# Shaping a minibinder against a bacterial S24 peptidase

The target is a bacterial peptidase of the S24 family, possibly a single domain of the full protein.

Target sequence: RSRGLDKNKLLSIIQLDKSMGDLVPEGAEVLLDMSQRIVRGGDLFGIAVQSNIWIRSIRPELDGTFTLSSEDREHYPEKILTQEQLDNLNIIGRVARIAVDR

Starting binder, 80 residues: RDILEEYAQRDATAEEIDEAADVLWDELTESGVPRAGSPKDQKIFALAFQLYVLSQKGLDPEALAKARKLLRQIVALENQ

Co-folded model of the target and the binder:
């Protein structure tokens, strides 16, 4: 059956909202590496939430939880996740590149 | 392709859902660097990714129900 999940490891998307402020501006092209879906240190990930792809920061905390955050915390409040909640998160891939038109 | 529309119109079996997940994923990833460049395409990709993950984990009754809903949403978006 399908064992080809890792064959095409890159996905190009467009940032559709303002959640990541100047770090990932609305309209930026974001390249996701779908071979890297494990949170090892603080990094940016694309995640599938219902019918959306969100770019968010996910970082491990000393107490074994993870902080999922945006750059615009006022409108996109951070969330603290347990390991179980992180394992159930649909992480598409780690952000490998952000391209912004000049 | 017509097979995906057929499966979306009824309660597809786990085997039919597994087939649909594979067909969609293969279609979405067949080029070198797939690009989800429109809001509609990103919606379809997000839903197809979740369908594929469910299929990979195994389709118990709860997962199968979610997968059927995801497939119906994908087909509805494609028909817009």
């Amino acid at each position: 059956r399908s064992r080809g999940l890792d064959k095409n490891k890159l996905l190009s998307i467009i940032q559709l909202d303002k959640s990541m402020g100047d770090l990932v501006p609305e309209g930026a092209e974001v390249l996701l590496d779908m071979s890297q879906r494990i949170v090892r240190g603080g990094d940016l990930f694309g995640i599938a939430v219902q019918s959306n792809i969100w770019i968010r920061s996910i970082r491990p905390e000393l107490d074994g939880t993870f902080t999922l955050s945006s750059e615009d915390r006022e409108h996109y409040p951070e969330k603290i996740l347990t390991q179980e909640q992180l394992d159930n998160l649909n992480i598409i891939g780690r952000v490998a590149r952000i391209a912004v038109d000049r | 392709r017509d097979i995906l529309e057929e499966y979306a119109q009824r309660d597809a079996t786990a085997e039919e859902i597994d087939e649909a997940a594979d067909v969609l994923w293969d279609e979405l990833t067949e080029s070198g660097v797939p690009r989800a460049g429109s809001p509609k395409d990103q919606k379809i990709f997000a839903l197809a990714f979740q369908l594929y993950v469910l299929s990979q984990k195994g389709l118990d009754p709860e997962a199968l129900a979610k997968a059927r809903k995801l497939l119906r949403q994908i087909v509805a978006l494609e028909n817009q």

The site on the target includes a strand from Leu10 to Ile14, nearby Leu5, Leu16, Glu29 and Met34, and the stretches Ala48 to Ile53 and Asn90 to Ile92. The binder meets it with helix 2, helix 3 and the loop between them.

All structures and binding effects here are computed, and none has been measured. Each round mutates the running best binder and is compared with it.

## The flanking helices and their connecting loop

Round 1. Loop residue Gly37 grazes target Ile14, while Tyr52 in helix 3 rests on target Leu5. What follows from p.Gly37Asn/p.Tyr52Phe?

Prediction: Binding is essentially unchanged, and the starting design stays. Asn37 only brushes target Ser12 and Ile14, and Phe52 has no steady partner. The contact between Tyr52 and target Leu5 may matter little.

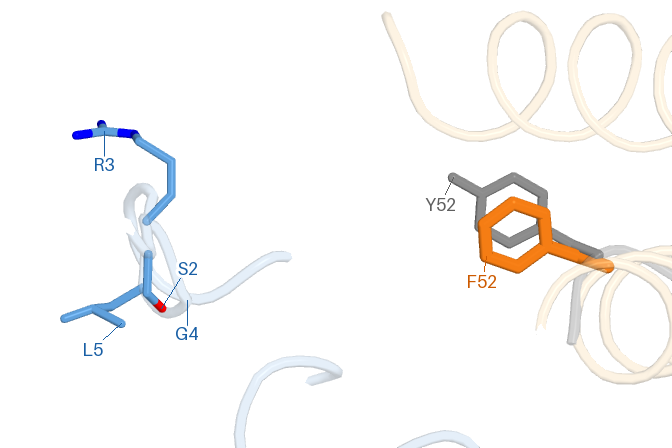
p.Tyr52Phe beside target Arg3, Gly4 and Leu5, with the old side chain gray, the new one orange and target residues blue. Only one of the repeated predictions is pictured each time, with dashes for its possible hydrogen bonds; the description keeps to bonds found in a majority of the models.

Round 2. Ala46 in helix 3 sits against target Ser51 and Asn52, and Tyr52 against target Leu5. How does p.Ala46Glu/p.Tyr52Phe fare?

Prediction: The modelled interface deteriorates sharply, and the binder cannot be placed with confidence. Phe52 was tolerated in round 1, so suspicion falls on Glu46. A long, charged side chain probably cannot fit where a methyl group sat.

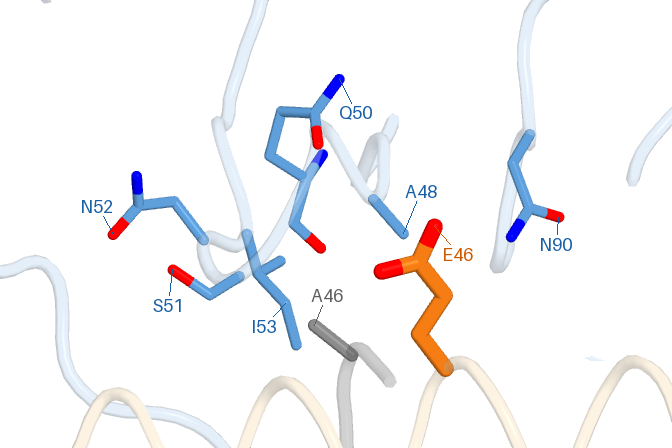
p.Ala46Glu with target Gln50, Ser51, Asn52 and Ile53.

Round 3. In helix 2, Asp18 forms a salt bridge with target Arg1, and Asp22 has no lasting contact. What does p.Asp18Glu/p.Asp22Ser do?

Prediction: The variant comes out about level and is not kept. Neither new residue holds the target, and binder Trp25 and Tyr52 leave target Leu5. A salt bridge to an exposed chain end is plausibly worth little.

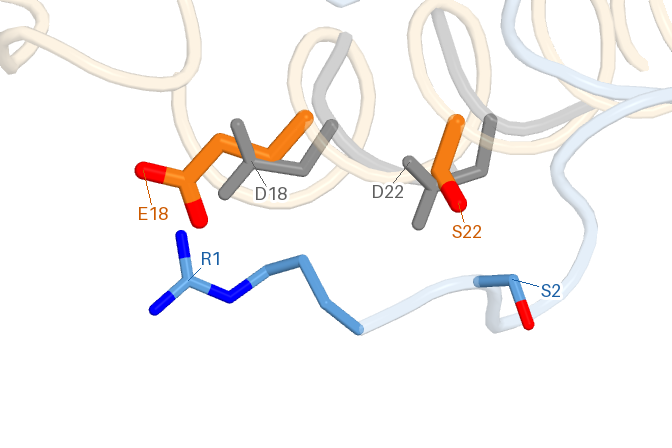
p.Asp18Glu/p.Asp22Ser near target Arg1 and Ser2.

Round 4. Val33 in the loop lies against target Leu10, and Tyr52 still touches target Leu5. Where does p.Val33Thr/p.Tyr52Arg land?

Prediction: It scores below the running best. The binder adopts a different pose, with neither new residue in steady contact. Threonine has valine's shape but trades a methyl for a hydroxyl, which may suit a leucine neighbor poorly. Arg52 could also contribute.

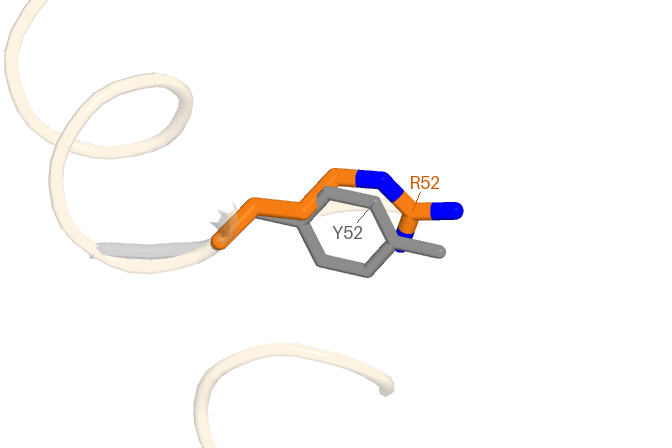
p.Tyr52Arg, with the earlier binder superimposed on the new pose and no target residue near enough to draw.

## Around the start of helix 3, and farther out

Round 5. Gly37 offers no side chain to target Ile14, and Glu62 in helix 4 has no steady target contact. What comes of p.Gly37His/p.Glu62Ala?

Prediction: The modelled interface improves, and this becomes the running best. His37 hydrogen-bonds to target Ser12 and lies against Ser12, Ile13, Ile14 and Glu29, although binder Gln42 leaves target Ile13. A compact ring with polar nitrogens suits this mixed polar and greasy surface. Ala62 contacts nothing on the target, so histidine is the likelier cause, though it is not tested alone.

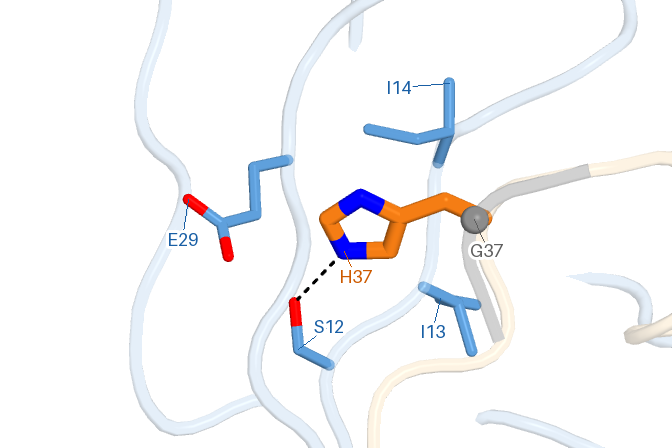
p.Gly37His with target Ser12, Ile13, Ile14 and Glu29.

Round 6. His37 now bonds to target Ser12. Gln42 in helix 3 hydrogen-bonds to the backbone of target Ile14 and touches Leu16 and Ile53. What happens with p.His37Tyr/p.Gln42Phe?

Prediction: A large predicted loss. Tyr37 has no stable contact. Phe42 meets target Ile14, Leu16 and Ile53, but its ring cannot make the hydrogen bond. Binder Pro39 and Gln50 lose packing too. Bulk seems a poor replacement for well-placed polar groups, though the two mutations cannot be separated.

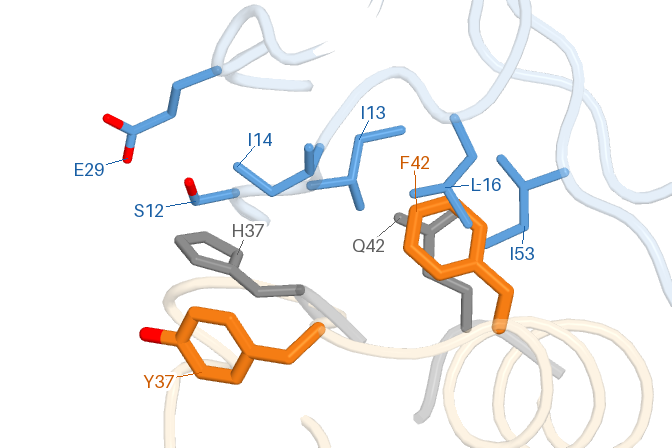
p.His37Tyr/p.Gln42Phe with target Ser12, Ile14, Leu16 and Ile53.

Round 7. Loop residue Ala36 pairs backbone to backbone with target Ser12, and Pro39, early in helix 3, touches target Leu16. How does p.Ala36Lys/p.Pro39Val compare?

Prediction: It comes out behind. Val39 still reaches target Leu16, but binder residues 34, 36 and 37 all lose their hydrogen bonds to target Ser12. The loop appears to slip off the strand. Proline may have held it in register, although lysine is not ruled out as the cause.

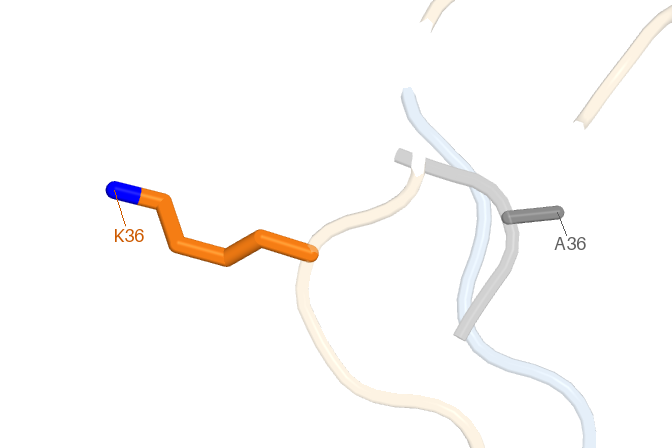
p.Ala36Lys, with the previous binder overlaid on the new pose and no target residue within drawing range.

Round 8. Neither Glu30 in the loop nor Leu70 in helix 4 steadily touches the target. What is the effect of p.Glu30Ala/p.Leu70Phe?

Prediction: Binding stays much the same, and the running best stands. Ala30 and Phe70 also make no steady target contact, which probably explains the indifference.

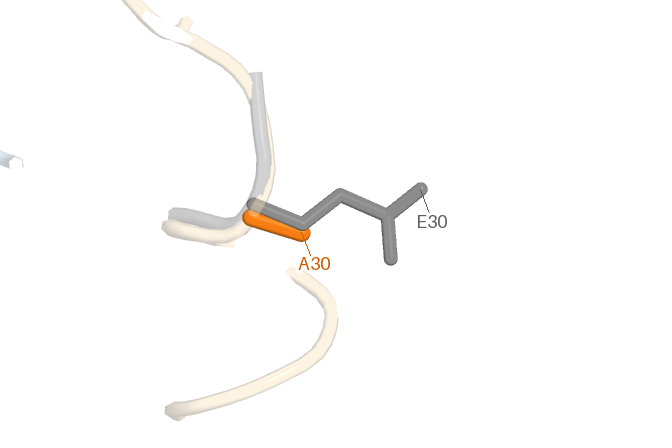
p.Glu30Ala, with no target residue close enough to appear.

## The aromatic face of helix 3

Round 9. Thr29 in helix 2 skims target Lys9 and Met34. Phe49 in helix 3 covers target Asn90, Ile91 and Ile92. What does p.Thr29Phe/p.Phe49Ile bring?

Prediction: The variant scores far below the running best. Phe29 presses on target Lys9 and Met34. Ile49 reaches target Met34 and Ile92 but leaves Asn90 and Ile91, and binder Phe45 loses target Met34 and Ile53. Isoleucine may be too small to replace the ring, or Phe29 may crowd its neighbors.

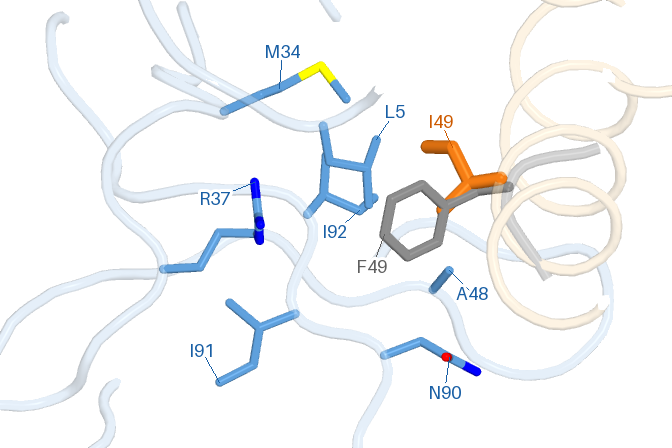
p.Phe49Ile with target Met34, Asn90, Ile91 and Ile92.

Round 10. Phe45 in helix 3 nestles among target Leu11, Met34 and Ile53, while Thr29 lightly touches target Lys9 and Met34. And p.Thr29Asp/p.Phe45Lys?

Prediction: Predicted binding is greatly reduced. Asp29 has no steady contact, and Lys45 only grazes target Leu11 and Ile53. Putting a charge in this hydrophobic patch is probably costly. Rounds 9 and 10 both replace Thr29, however, so its loss could contribute to each.

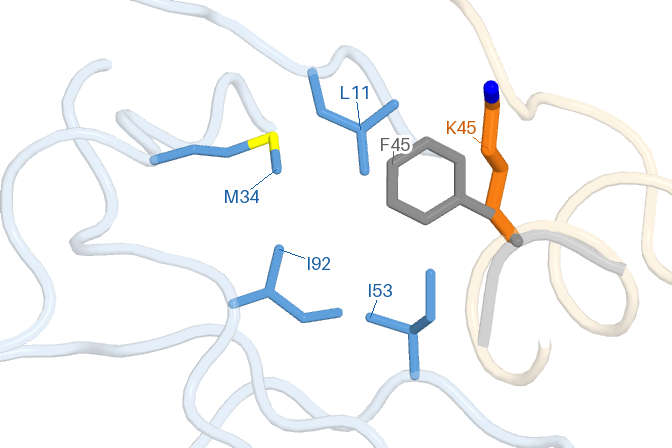
p.Phe45Lys with target Leu11, Met34, Ile53 and Ile92.

## The mid-loop and the far end of helix 3

Round 11. In the running best, loop residue Arg35 brushes target Ser12, and Tyr52 brushes target Arg3. What results from p.Arg35Lys/p.Tyr52Arg?

Prediction: There is no clear change, so neither mutation is kept. Lys35 rests on target Ser12, and Arg52 finds no steady partner. Arginine is evidently tolerated at 52 here, which makes Thr33 the stronger suspect in round 4.

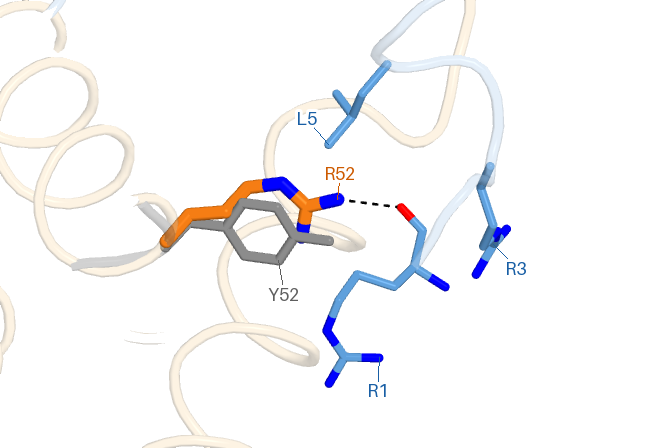
p.Tyr52Arg near target Arg1, Arg3 and Leu5.

Round 12. Pro34 in the loop touches target Leu11 and shares a backbone hydrogen bond with target Ser12. Tyr52 lies just within reach of target Arg3. How does p.Pro34Ala/p.Tyr52Val do?

Prediction: It scores about the same and is set aside. Ala34 keeps proline's contacts and adds a backbone bond to target Leu10, as does binder Gly32. Val52 touches target Leu5. Alanine has the backbone NH that proline lacks, but the contacts do not explain why the extra bonds bring no gain.

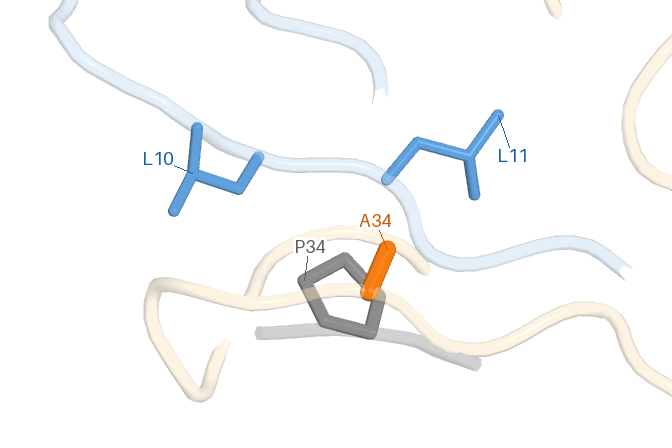
p.Pro34Ala beside target Leu10 and Leu11.

Round 13. Pro34 still meets target Leu11 and Ser12, and Gln56 in helix 3 grazes target Arg1. What about p.Pro34Tyr/p.Gln56Tyr?

Prediction: Again the result is level, and the running best remains. Tyr34 makes the same contacts as Ala34, suggesting that this position works mainly through its backbone. Tyr56 lies on target Arg1, Ser2 and Leu5, and binder Asp18 and Asp22 form salt bridges with target Arg1. As in round 3, that chain end seems to count for little.

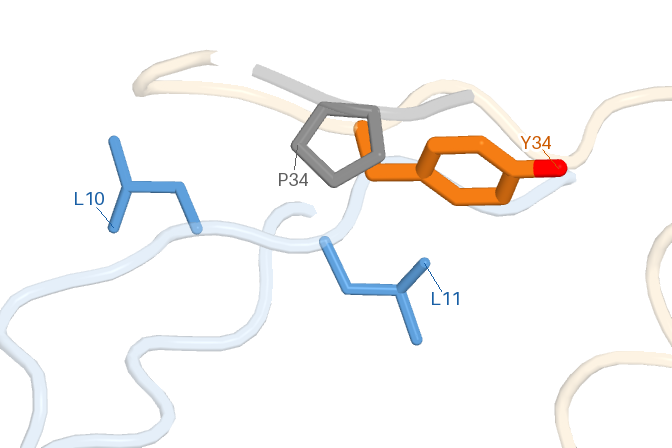
p.Pro34Tyr beside target Leu10 and Leu11.

Round 14. His37 holds target Ser12 and touches Ile13, Ile14 and Glu29. Gln50 in helix 3 touches target Ala48 and Asn90 and bonds to the backbone of target Gln50. Where does p.His37Val/p.Gln50His leave the design?

Prediction: The modelled interface deteriorates. His50 adds hydrogen bonds to target Asn90 and the Ala48 backbone, but Val37 merely brushes target Ser12 and Ile14. Binder Gln42 and Phe45 also lose target Ile53. Losing the histidine at 37 probably outweighs the new bonds, though His50 might itself shift the helix.

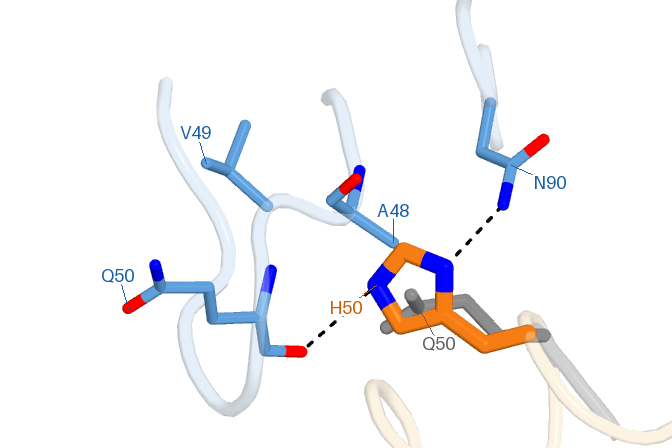
p.Gln50His with target Ala48, Val49, Gln50 and Asn90.

## The loop along the target strand

Round 15. In the loop, Gly32 lightly touches target Leu10, and Ala36 pairs with the backbone of target Ser12. What does p.Gly32Glu/p.Ala36Lys change?

Prediction: This variant comes out ahead and becomes the running best. Lys36 keeps the backbone bond, Glu32 brushes target Lys9 and Leu10, and the backbone of binder Ser31 gains a hydrogen bond to target Lys9. Replacing glycine may steady the loop, and glutamate may suit the nearby target lysine, but neither mutation is isolated. Since Lys36 is accommodated here, Val39 looks more responsible for round 7.

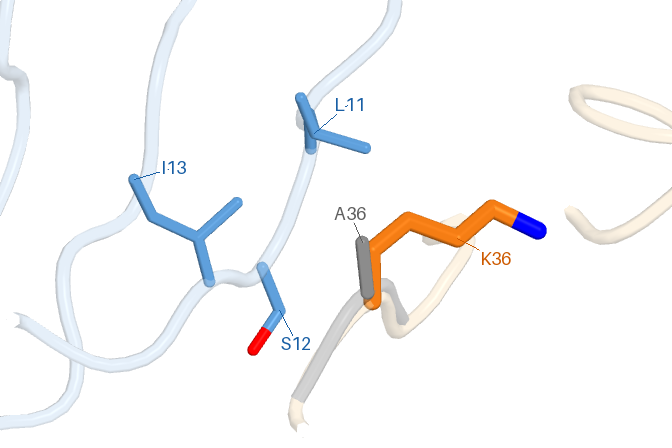
p.Ala36Lys with target Leu11, Ser12 and Ile13.

Round 16. In this running best, Pro39 touches target Leu16 and Tyr52 touches target Leu5. How does p.Pro39Val/p.Tyr52Lys perform?

Prediction: A predicted loss. Both new residues keep those contacts, yet binder Ser31, Val33 and Pro34 lose their links to target Lys9, Leu10 and Ser12, respectively. The loop loosens in both variants carrying Val39, while position 52 has accepted varied side chains. Proline's rigidity probably helps position the loop.

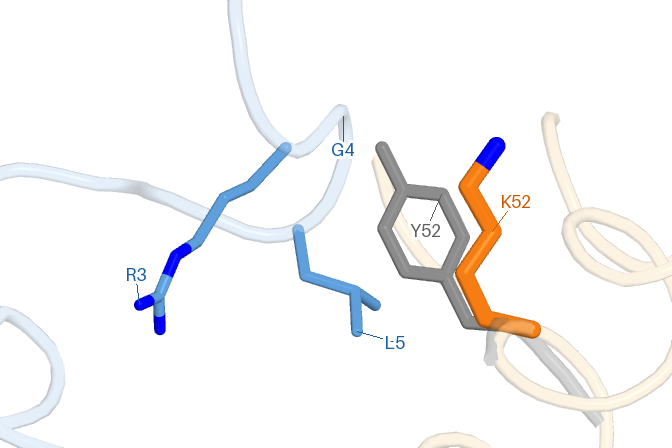
p.Tyr52Lys near target Arg3, Gly4 and Leu5.

Round 17. Ala14 in helix 2 has no steady target contact, and Val33 leans on target Leu10. What follows from p.Ala14Pro/p.Val33Thr?

Prediction: It falls far behind. Neither new residue holds the target, and binder residues 34 to 36 lose their contacts with target Ser12. As in round 4, threonine fails to keep target Leu10, which may unseat the loop. Proline could also disturb helix 2.

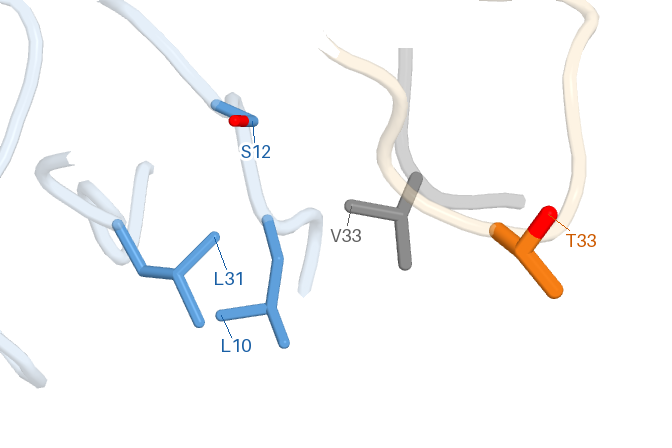
p.Val33Thr with target Leu10, Ser12 and Leu31.

## What the target asks of a binder

The overall best comes from round 15 and carries p.Gly32Glu/p.Ala36Lys/p.Gly37His/p.Glu62Ala. Its modelled interface is confident, and it scores far above the start.

Final binder: RDILEEYAQRDATAEEIDEAADVLWDELTESEVPRKHSPKDQKIFALAFQLYVLSQKGLDPAALAKARKLLRQIVALENQ

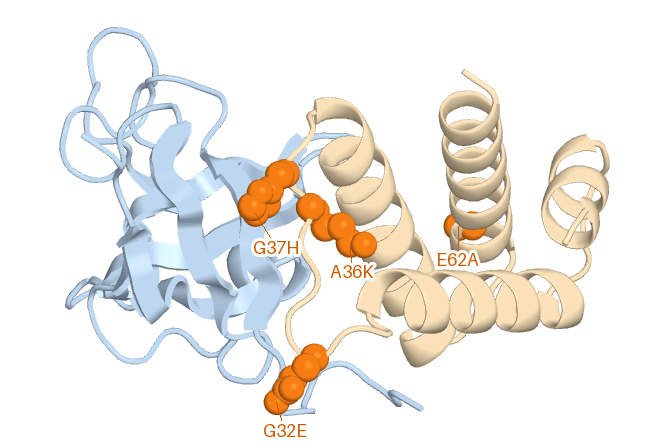
The whole final complex, with the target pale blue, the binder pale orange and the side chains that differ from the start as orange spheres.

Because mutations come in pairs, preferences at single positions are inferences. The predictions favor a loop lying along the target strand, with binder residues 34 and 36 bonded to the backbone of target Ser12. They favor hydrophobic Val33 against target Leu10, histidine at 37 to bond and pack around target Ser12, and rigid Pro39 just beyond. Glu32 and Lys36 are favored as a pair.

On helix 3, they favor Gln42 for its bond to the backbone of target Ile14, and a small residue at 46 against target Ser51 and Asn52. Aromatic rings appear to suit 45, against target Leu11, Met34 and Ile53, and 49, against target Asn90 to Ile92. Binder Thr29 and Gln50 are safest retained.

The side chains at binder positions 34, 35 and 52 look more negotiable, and extra contacts with the target's N-terminus bring no predicted gain. The predictions argue against charge at 45 or 46, threonine at 33, valine at 39, and changes that pull the loop away from the target strand.